The target was a DUF985 domain-containing protein from an unclassified Opitutae bacterium, and the sequence used may represent a single domain.

Target sequence: MPTEDTFISSTGRPLPPAAVAWIRHFKMERIPQEGAWFAPAFQSDETIAAGSFSARYPTPRLAYNSIYGVQTTDDFSGLHRLRSDELWHHYEGSPVQSLMLYPDGHGEISVLGHDLAAGQRPQWRVPRGVWQGSRPLGGDAACALIGNSMAPGFDYGDFEIGYREELQAQYLAFSDLIAELTRDEHGRRRDER

The binder was a minibinder of 63 residues.

Starting sequence: MKYDEETGLVDYEEFESKEEAKKYLEELLKEAREEGNYRVAFNAKFDLAFLEEHWKRLLERKK

Backbone model:
Amino acid sequence: MPTEDTFISSTGRPLPPAAVAWIRHFKMERIPQEGAWFAPAFQSDETIAAGSFSARYPTPRLAYNSIYGVQTTDDFSGLHRLRSDELWHHYEGSPVQSLMLYPDGHGEISVLGHDLAAGQRPQWRVPRGVWQGSRPLGGDAACALIGNSMAPGFDYGDFEIGYREELQAQYLAFSDLIAELTRDEHGRRRDER
Amino acid sequence: MKYDEETGLVDYEEFESKEEAKKYLEELLKEAREEGNYRVAFNAKFDLAFLEEHWKRLLERKK
Repeated sequence: MPTEDTFISSTGRPLPPAAVAWIRHFKMERIPQEGAWFAPAFQSDETIAAGSFSARYPTPRLAYNSIYGVQTTDDFSGLHRLRSDELWHHYEGSPVQSLMLYPDGHGEISVLGHDLAAGQRPQWRVPRGVWQGSRPLGGDAACALIGNSMAPGFDYGDFEIGYREELQAQYLAFSDLIAELTRDEHGRRRDER
Repeated sequence: MKYDEETGLVDYEEFESKEEAKKYLEELLKEAREEGNYRVAFNAKFDLAFLEEHWKRLLERKK
């Protein structure tokens, strides 16, 4: 069996048992910058040539890819944005609250989950260019097994981590939730190389 | 070249065997992690996860 110390949250706390089981089963790894855990699920064998689909893509992209993911209260998806639309799928566990911050200045809160009567949805889409962050609801033991699909496929050249102070200045109505969905290492953009 | 850092693509024709490709990608992933190169690490991890499919497609092209 692997050592138990590989299953500690980003803040040094033990992960919930269900999260450990999913991370072990799918052989997940931590997601740099954004946070949370992932493993590859699917990858297209088709490549979209640079600029042929959109000028937004200066290098080739796969037609799609997808991951399995795990979020916990500590290992949440920090605010970030992408150059492609991203579909979120809820598979199991706690409902996941999402904050979306739009270029025109408005914001939207959604809950990914299975309680339709409560307004939860098991799938949602984050449009390209929208700042997105998410965390499971339900306290310190909360965790969720989710999936993400992107078309065109994910590339780190399209990824931008959000900084707390910048986002709070742009989206004043969501200051508290922005603080909850950013880590201290992304509190203020560092002007270093 | 085996891996094009600008495009993020692996050229499987550059390898003589699947085991060579696997070892190359494992080292690429290790080096990327040590350097904090998230993009290369992500790409290497995905290519490793789907190495069987990539190699199968290469063999089909050589028929």

The site on the target centred on strand residues Phe38, Pro40, Phe42, Gln43 and Ile67. Around them lay the acidic Glu29, Asp45 and Asp155, the aromatic Tyr156, and loops bearing Pro32, Gln33, Pro60 and Leu62. The binder met this surface mainly with its second helix, assisted by its first helix and a loop. Every structure and effect described here was computed, and none was measured.

## Step 1: R33K and D47Y

Following R33K and D47Y, the target was predicted to be bound better than by the starting design. Lys33, in the binder's first helix, kept arginine's salt bridge to target Glu29. On the second helix, Asp47 had made no lasting contact, whereas Tyr47 lay against target Gln43. Binder Leu9 also reached target Leu62. Added contact and the removal of an acid facing an acidic site may have helped, although neither edit was tested alone. Both were carried forward.

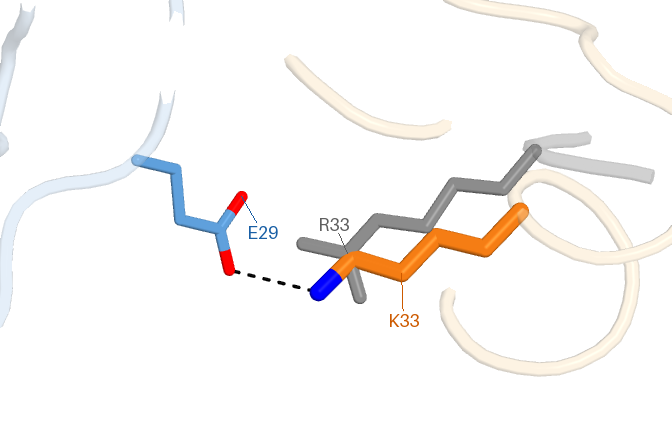
R33K beside target Glu29, with the old side chain gray, the new one orange and target residues blue. Each close-up shows one of several predicted models, with close polar atoms joined by dashes; a bond that most other predictions lack is treated as absent in the text.

## Step 2: Y38I and F50M

Predicted binding improved after Y38I and F50M, both in the second helix. Ile38 still touched target Pro32, Gln33 and Tyr156, but lacked tyrosine's hydrogen bond to Gln33. Met50 retained target Phe42 and Gln43 while giving up Pro40 and Ala41, and binder Phe46 gained contact with target Phe42. Slimmer side chains perhaps let the helix settle more comfortably. This design became the running best.

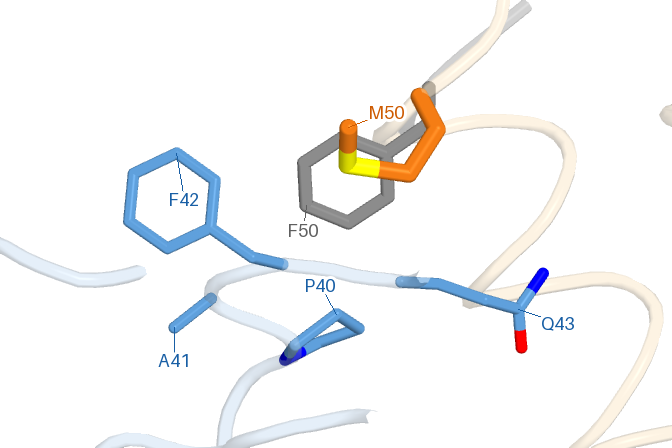
F50M with target Pro40, Ala41, Phe42 and Gln43.

## Step 3: F46Y and R57S

The predicted outcome for F46Y and R57S, relative to the running best, was a loss. Tyr46 added a hydrogen bond to the backbone of target Ser66 but lost target Phe42. Ser57, farther along the helix, replaced a salt bridge to target Asp45 with a hydrogen bond. Either burying a hydroxyl or losing the charge pair could have been costly. Neither edit was kept.

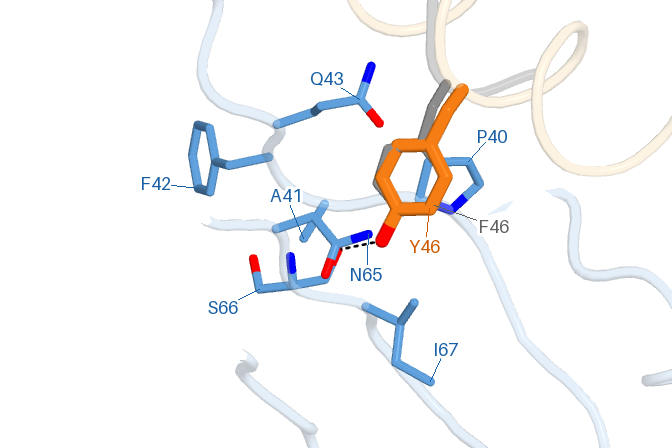
F46Y with target Pro40 to Gln43 and Asn65 to Ile67.

## Step 4: Y47I and H54Y

With Y47I and H54Y, the target was expected to be bound worse than by the running best. Binder Tyr47 had by now only grazed target Gln43 and Leu62, and isoleucine made no lasting contact. Tyr54 kept histidine's hydrogen bond to the target Gln43 backbone and added one to Ser44. However, binder residues 9, 46 and 50 each lost a contact, suggesting that the fit had shifted. The edits were dropped.

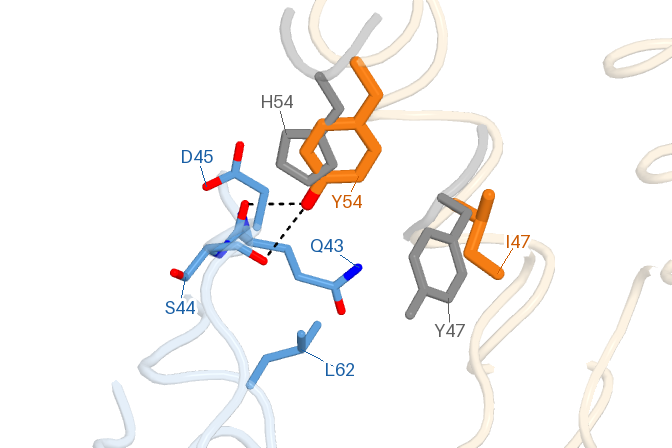
H54Y and Y47I with target Gln43, Ser44, Asp45 and Leu62.

## Step 5: M50S and H54D

After M50S and H54D, computed binding was essentially unchanged. Ser50 exchanged methionine's nonpolar contacts for a hydrogen bond to target Gln43. Asp54 lost histidine's backbone hydrogen bond and only brushed target Gln43 and Asp45, while binder Tyr47 regained contact with Gln43. Gains and losses may have cancelled, and the running best stood.

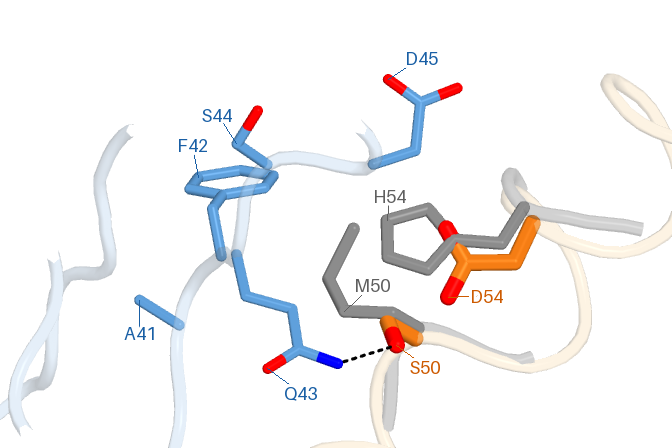
M50S and H54D with target Ala41 to Asp45.

## Step 6: K33R and Y47F

Against the running best, K33R with Y47F was predicted to be a wash. Arg33 paired with target Glu29 just as lysine had. Phe47 rested on target Leu62, while binder Phe46 lost target Phe42 and Ser66. Either basic residue seemed acceptable at position 33, and the hydroxyl at 47 seemed dispensable. The edits were not adopted.

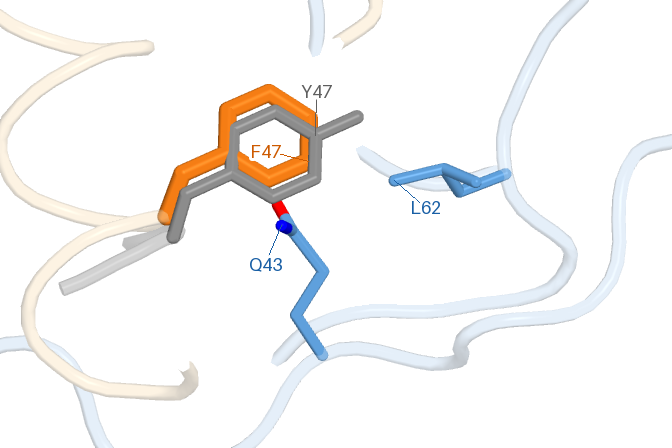
Y47F with target Gln43 and Leu62.

## Step 7: R39L and M50H

Following R39L and M50H, predicted binding was far worse than for the running best. Binder Arg39, in the second helix, had lain against target Tyr156 and formed a salt bridge with Asp155, which leucine cannot do. Histidine put a polar ring where Met50 had met target Phe42 and Gln43. The binder could no longer be placed reliably, so the new contacts were unknown. Both edits were discarded.

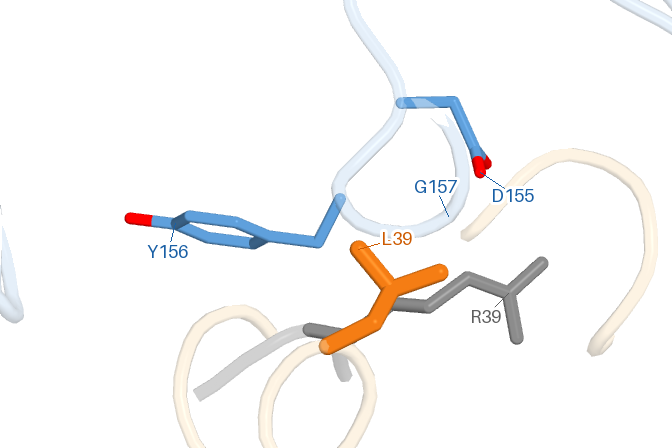
R39L with target Asp155, Tyr156 and Gly157.

## Step 8: F46M and L58F

Modelled binding improved after F46M and L58F. Met46, at the middle of the interface, retained target Pro40, Gln43, Asn65 and Ile67 but released Phe42 and Ser66. Its flexible chain may have fitted this surface more easily than a rigid ring. Neither leucine nor phenylalanine at binder position 58 held any contact with the target, so the contacts alone did not explain the gain. Both edits entered the running best.

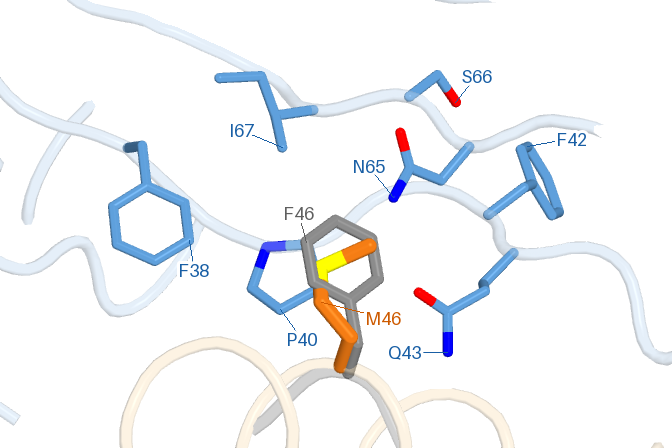
F46M with target Phe38, Pro40, Phe42, Gln43 and Asn65 to Ile67.

## Step 9: M50I and R57K

The computed outcome for M50I and R57K was a loss against the running best. Ile50 still met target Phe42 and Gln43, and Lys57 still paired with target Asp45, although binder Ile38 slipped off target Gln33. Such similar contacts left the cause unclear. The pair was set aside.

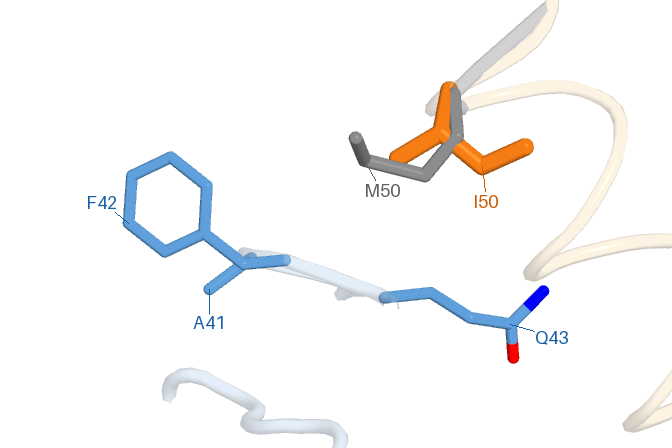
M50I with target Ala41, Phe42 and Gln43.

## Step 10: L9F and R39M

With L9F and R39M, the target was predicted to be bound far worse than by the running best. Leu9, in the binder's loop, had nestled against target Pro60 and Leu62, where phenylalanine may have been too bulky. Methionine offered much of Arg39's length but no charge for target Asp155. No dependable model of the complex emerged, and neither edit was retained.

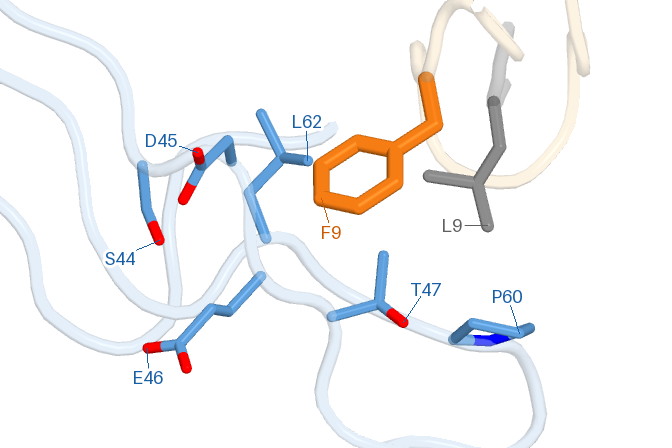
L9F with target Ser44 to Thr47, Pro60 and Leu62.

## Step 11: R39H and R57Q

Predicted binding fell sharply after R39H and R57Q. His39 still touched target Tyr156 but no longer reached Asp155, and Gln57 only skimmed target Asp45. Salt bridges thus vanished at both ends of the helix, a plausible cause of the decline. The running best remained in place.

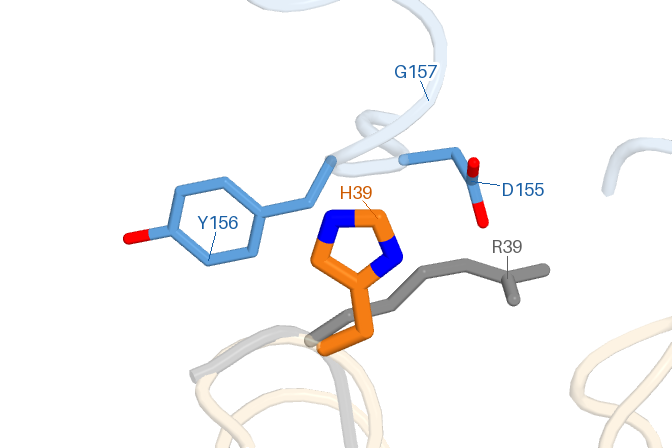
R39H with target Asp155, Tyr156 and Gly157.

## Step 12: I38E and H54D

Compared with the running best, I38E and H54D gave a predicted loss. Glu38 kept isoleucine's neighbours and hydrogen-bonded to target Gln33, but brought a charge against Pro32 and Tyr156. Asp54 gave up histidine's hydrogen bond and sat near the similarly charged target Asp45. Repulsion may have contributed, although H54D had been tolerated alongside Ser50 in step 5. The edits were dropped.

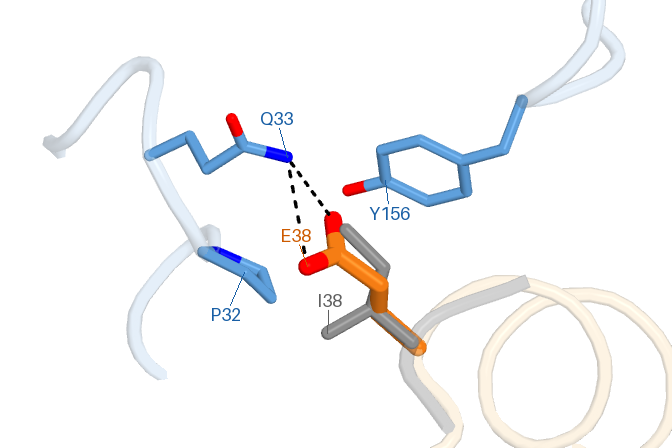
I38E with target Pro32, Gln33 and Tyr156.

## Step 13: L9N and R57D

Following L9N and R57D, the target was expected to be bound much less well than by the running best. Polar Asn9 lost leucine's hold on target Pro60 and merely grazed Thr47 and Leu62. Asp57 turned the salt bridge with target Asp45 into a meeting of negative charges. Both changes were plausibly harmful, and neither was kept.

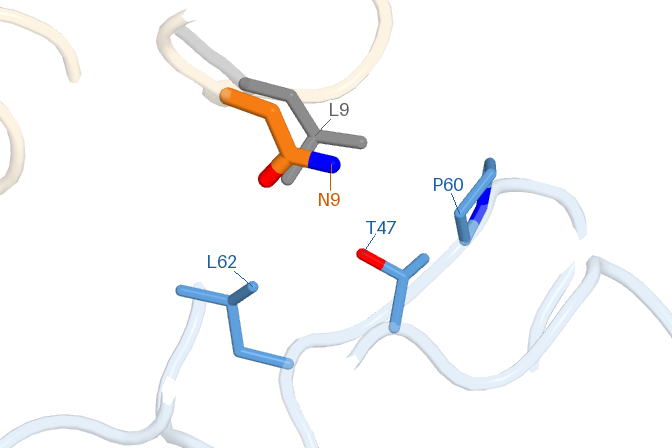
L9N with target Thr47, Pro60 and Leu62.

## Step 14: I38Y and M50F

Computed binding was reduced after I38Y and M50F, which reversed step 2. Tyr38 recovered its hydrogen bond to target Gln33, and Phe50 again spread over target Pro40 and Ala41. As before, the aliphatic pair was favored despite touching less of the target, so Ile38 and Met50 stayed.

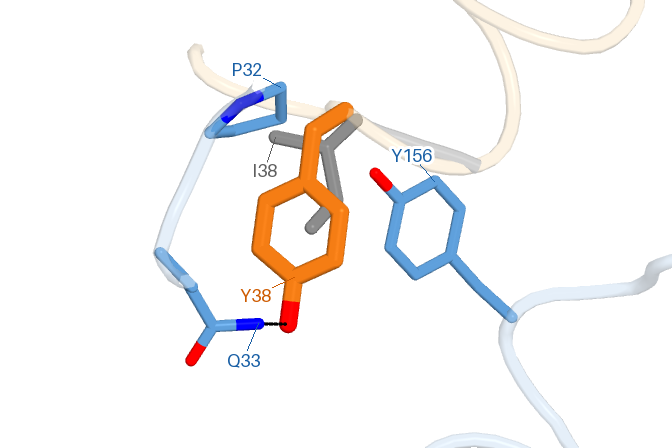
I38Y with target Pro32, Gln33 and Tyr156.

## Step 15: N43D and A49I

The predicted result of N43D and A49I was a large loss relative to the running best. Binder Asn43 had lightly touched target Asp155, whereas aspartate made no lasting contact and may have been repelled. Ile49, like alanine, met target Pro40, but binder Lys45 lost target Phe38, as though the added bulk had propped up the helix. Both edits were discarded.

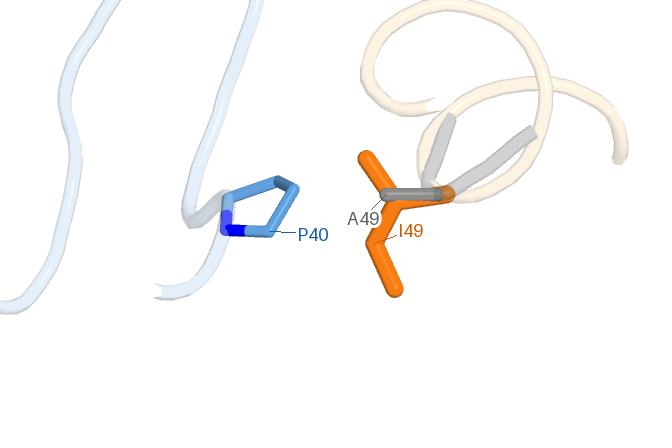
A49I with target Pro40.

## Step 16: I38T and R61N

With I38T and R61N, predicted binding was worse than for the running best. The smaller, more polar Thr38 kept target Pro32 and Tyr156 but lost Gln33. Binder Arg61, near the end of the second helix, had formed another salt bridge to target Asp45, which asparagine did not replace. Either loss could have mattered, and the edits were not adopted.

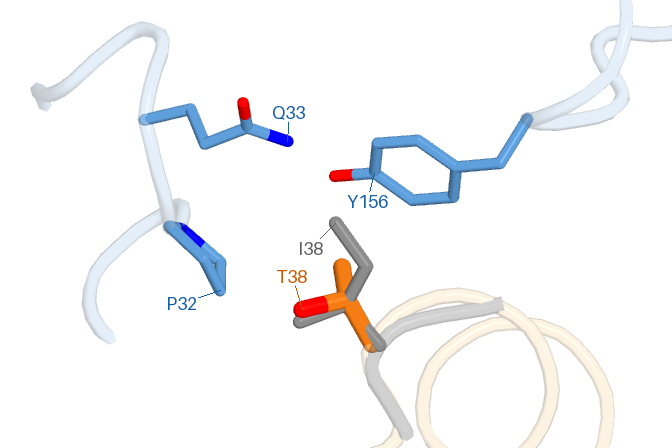
I38T with target Pro32, Gln33 and Tyr156.

## Step 17: L9N and F42L

Modelled binding dropped steeply after L9N and F42L. Binder Phe42 had sat in an aromatic cluster with target Phe38, Phe154 and Tyr156, which leucine would probably fill less well. Asn9 again removed the loop's nonpolar contact residue, as in the large loss of step 13, so F42L could not be blamed separately. The binder's position became uncertain, and neither edit was kept.

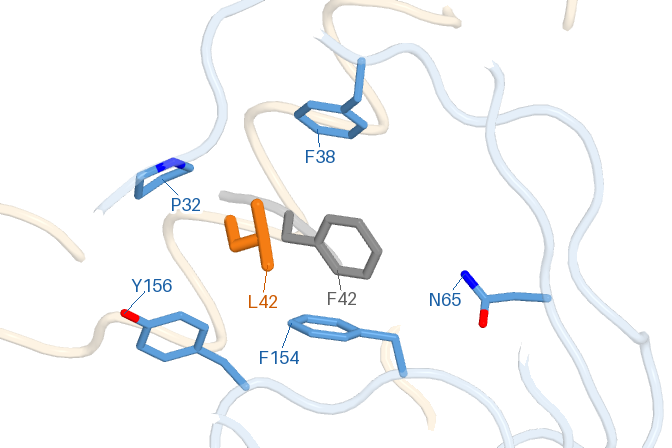
F42L with target Pro32, Phe38, Asn65, Phe154 and Tyr156.

## The resulting design

The best design overall came from step 8 and carried R33K, Y38I, F46M, D47Y, F50M and L58F. It was predicted to bind far better than the starting design, with a confidently modelled interface.

Final sequence: MKYDEETGLVDYEEFESKEEAKKYLEELLKEAKEEGNIRVAFNAKMYLAMLEEHWKRFLERKK

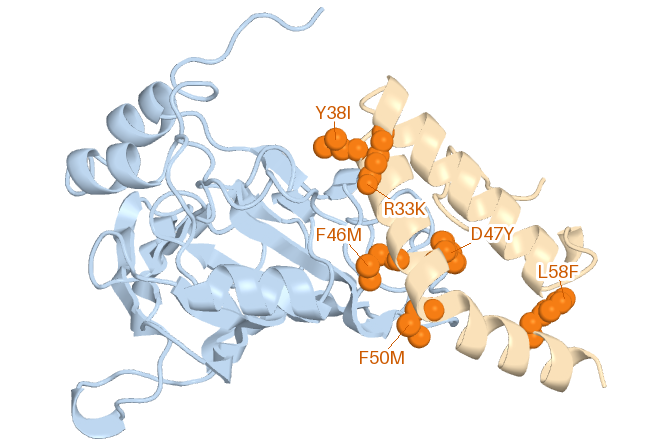
The final complex, with the target pale blue, the binder pale orange and side chains that differ from the start as orange spheres.

Because edits came in pairs, preferences at single positions remained inferences. The predictions favored a nonpolar centre on the binder: Ile38 against target Pro32 and Tyr156, Phe42 in the aromatic cluster, Met46 and a small Ala49 over target Pro40, and Met50 beside target Phe42, although serine was tolerated there together with Asp54. They also favored Leu9 against target Pro60 and Leu62, an aromatic ring at 47, and His54 beside the target Gln43 backbone.

Around that centre, the predictions favored positive charge: lysine or arginine at 33, together with Lys45, for target Glu29, Arg39 for target Asp155, and Arg57 and Arg61 for target Asp45. Every design that replaced Arg39 or Leu9 suffered a large predicted loss, and every one that replaced Arg57 fared worse. The changes to avoid were removing these salt bridges, setting acids beside the target's aspartates, and adding bulk at the centre merely to gain contacts or hydrogen bonds.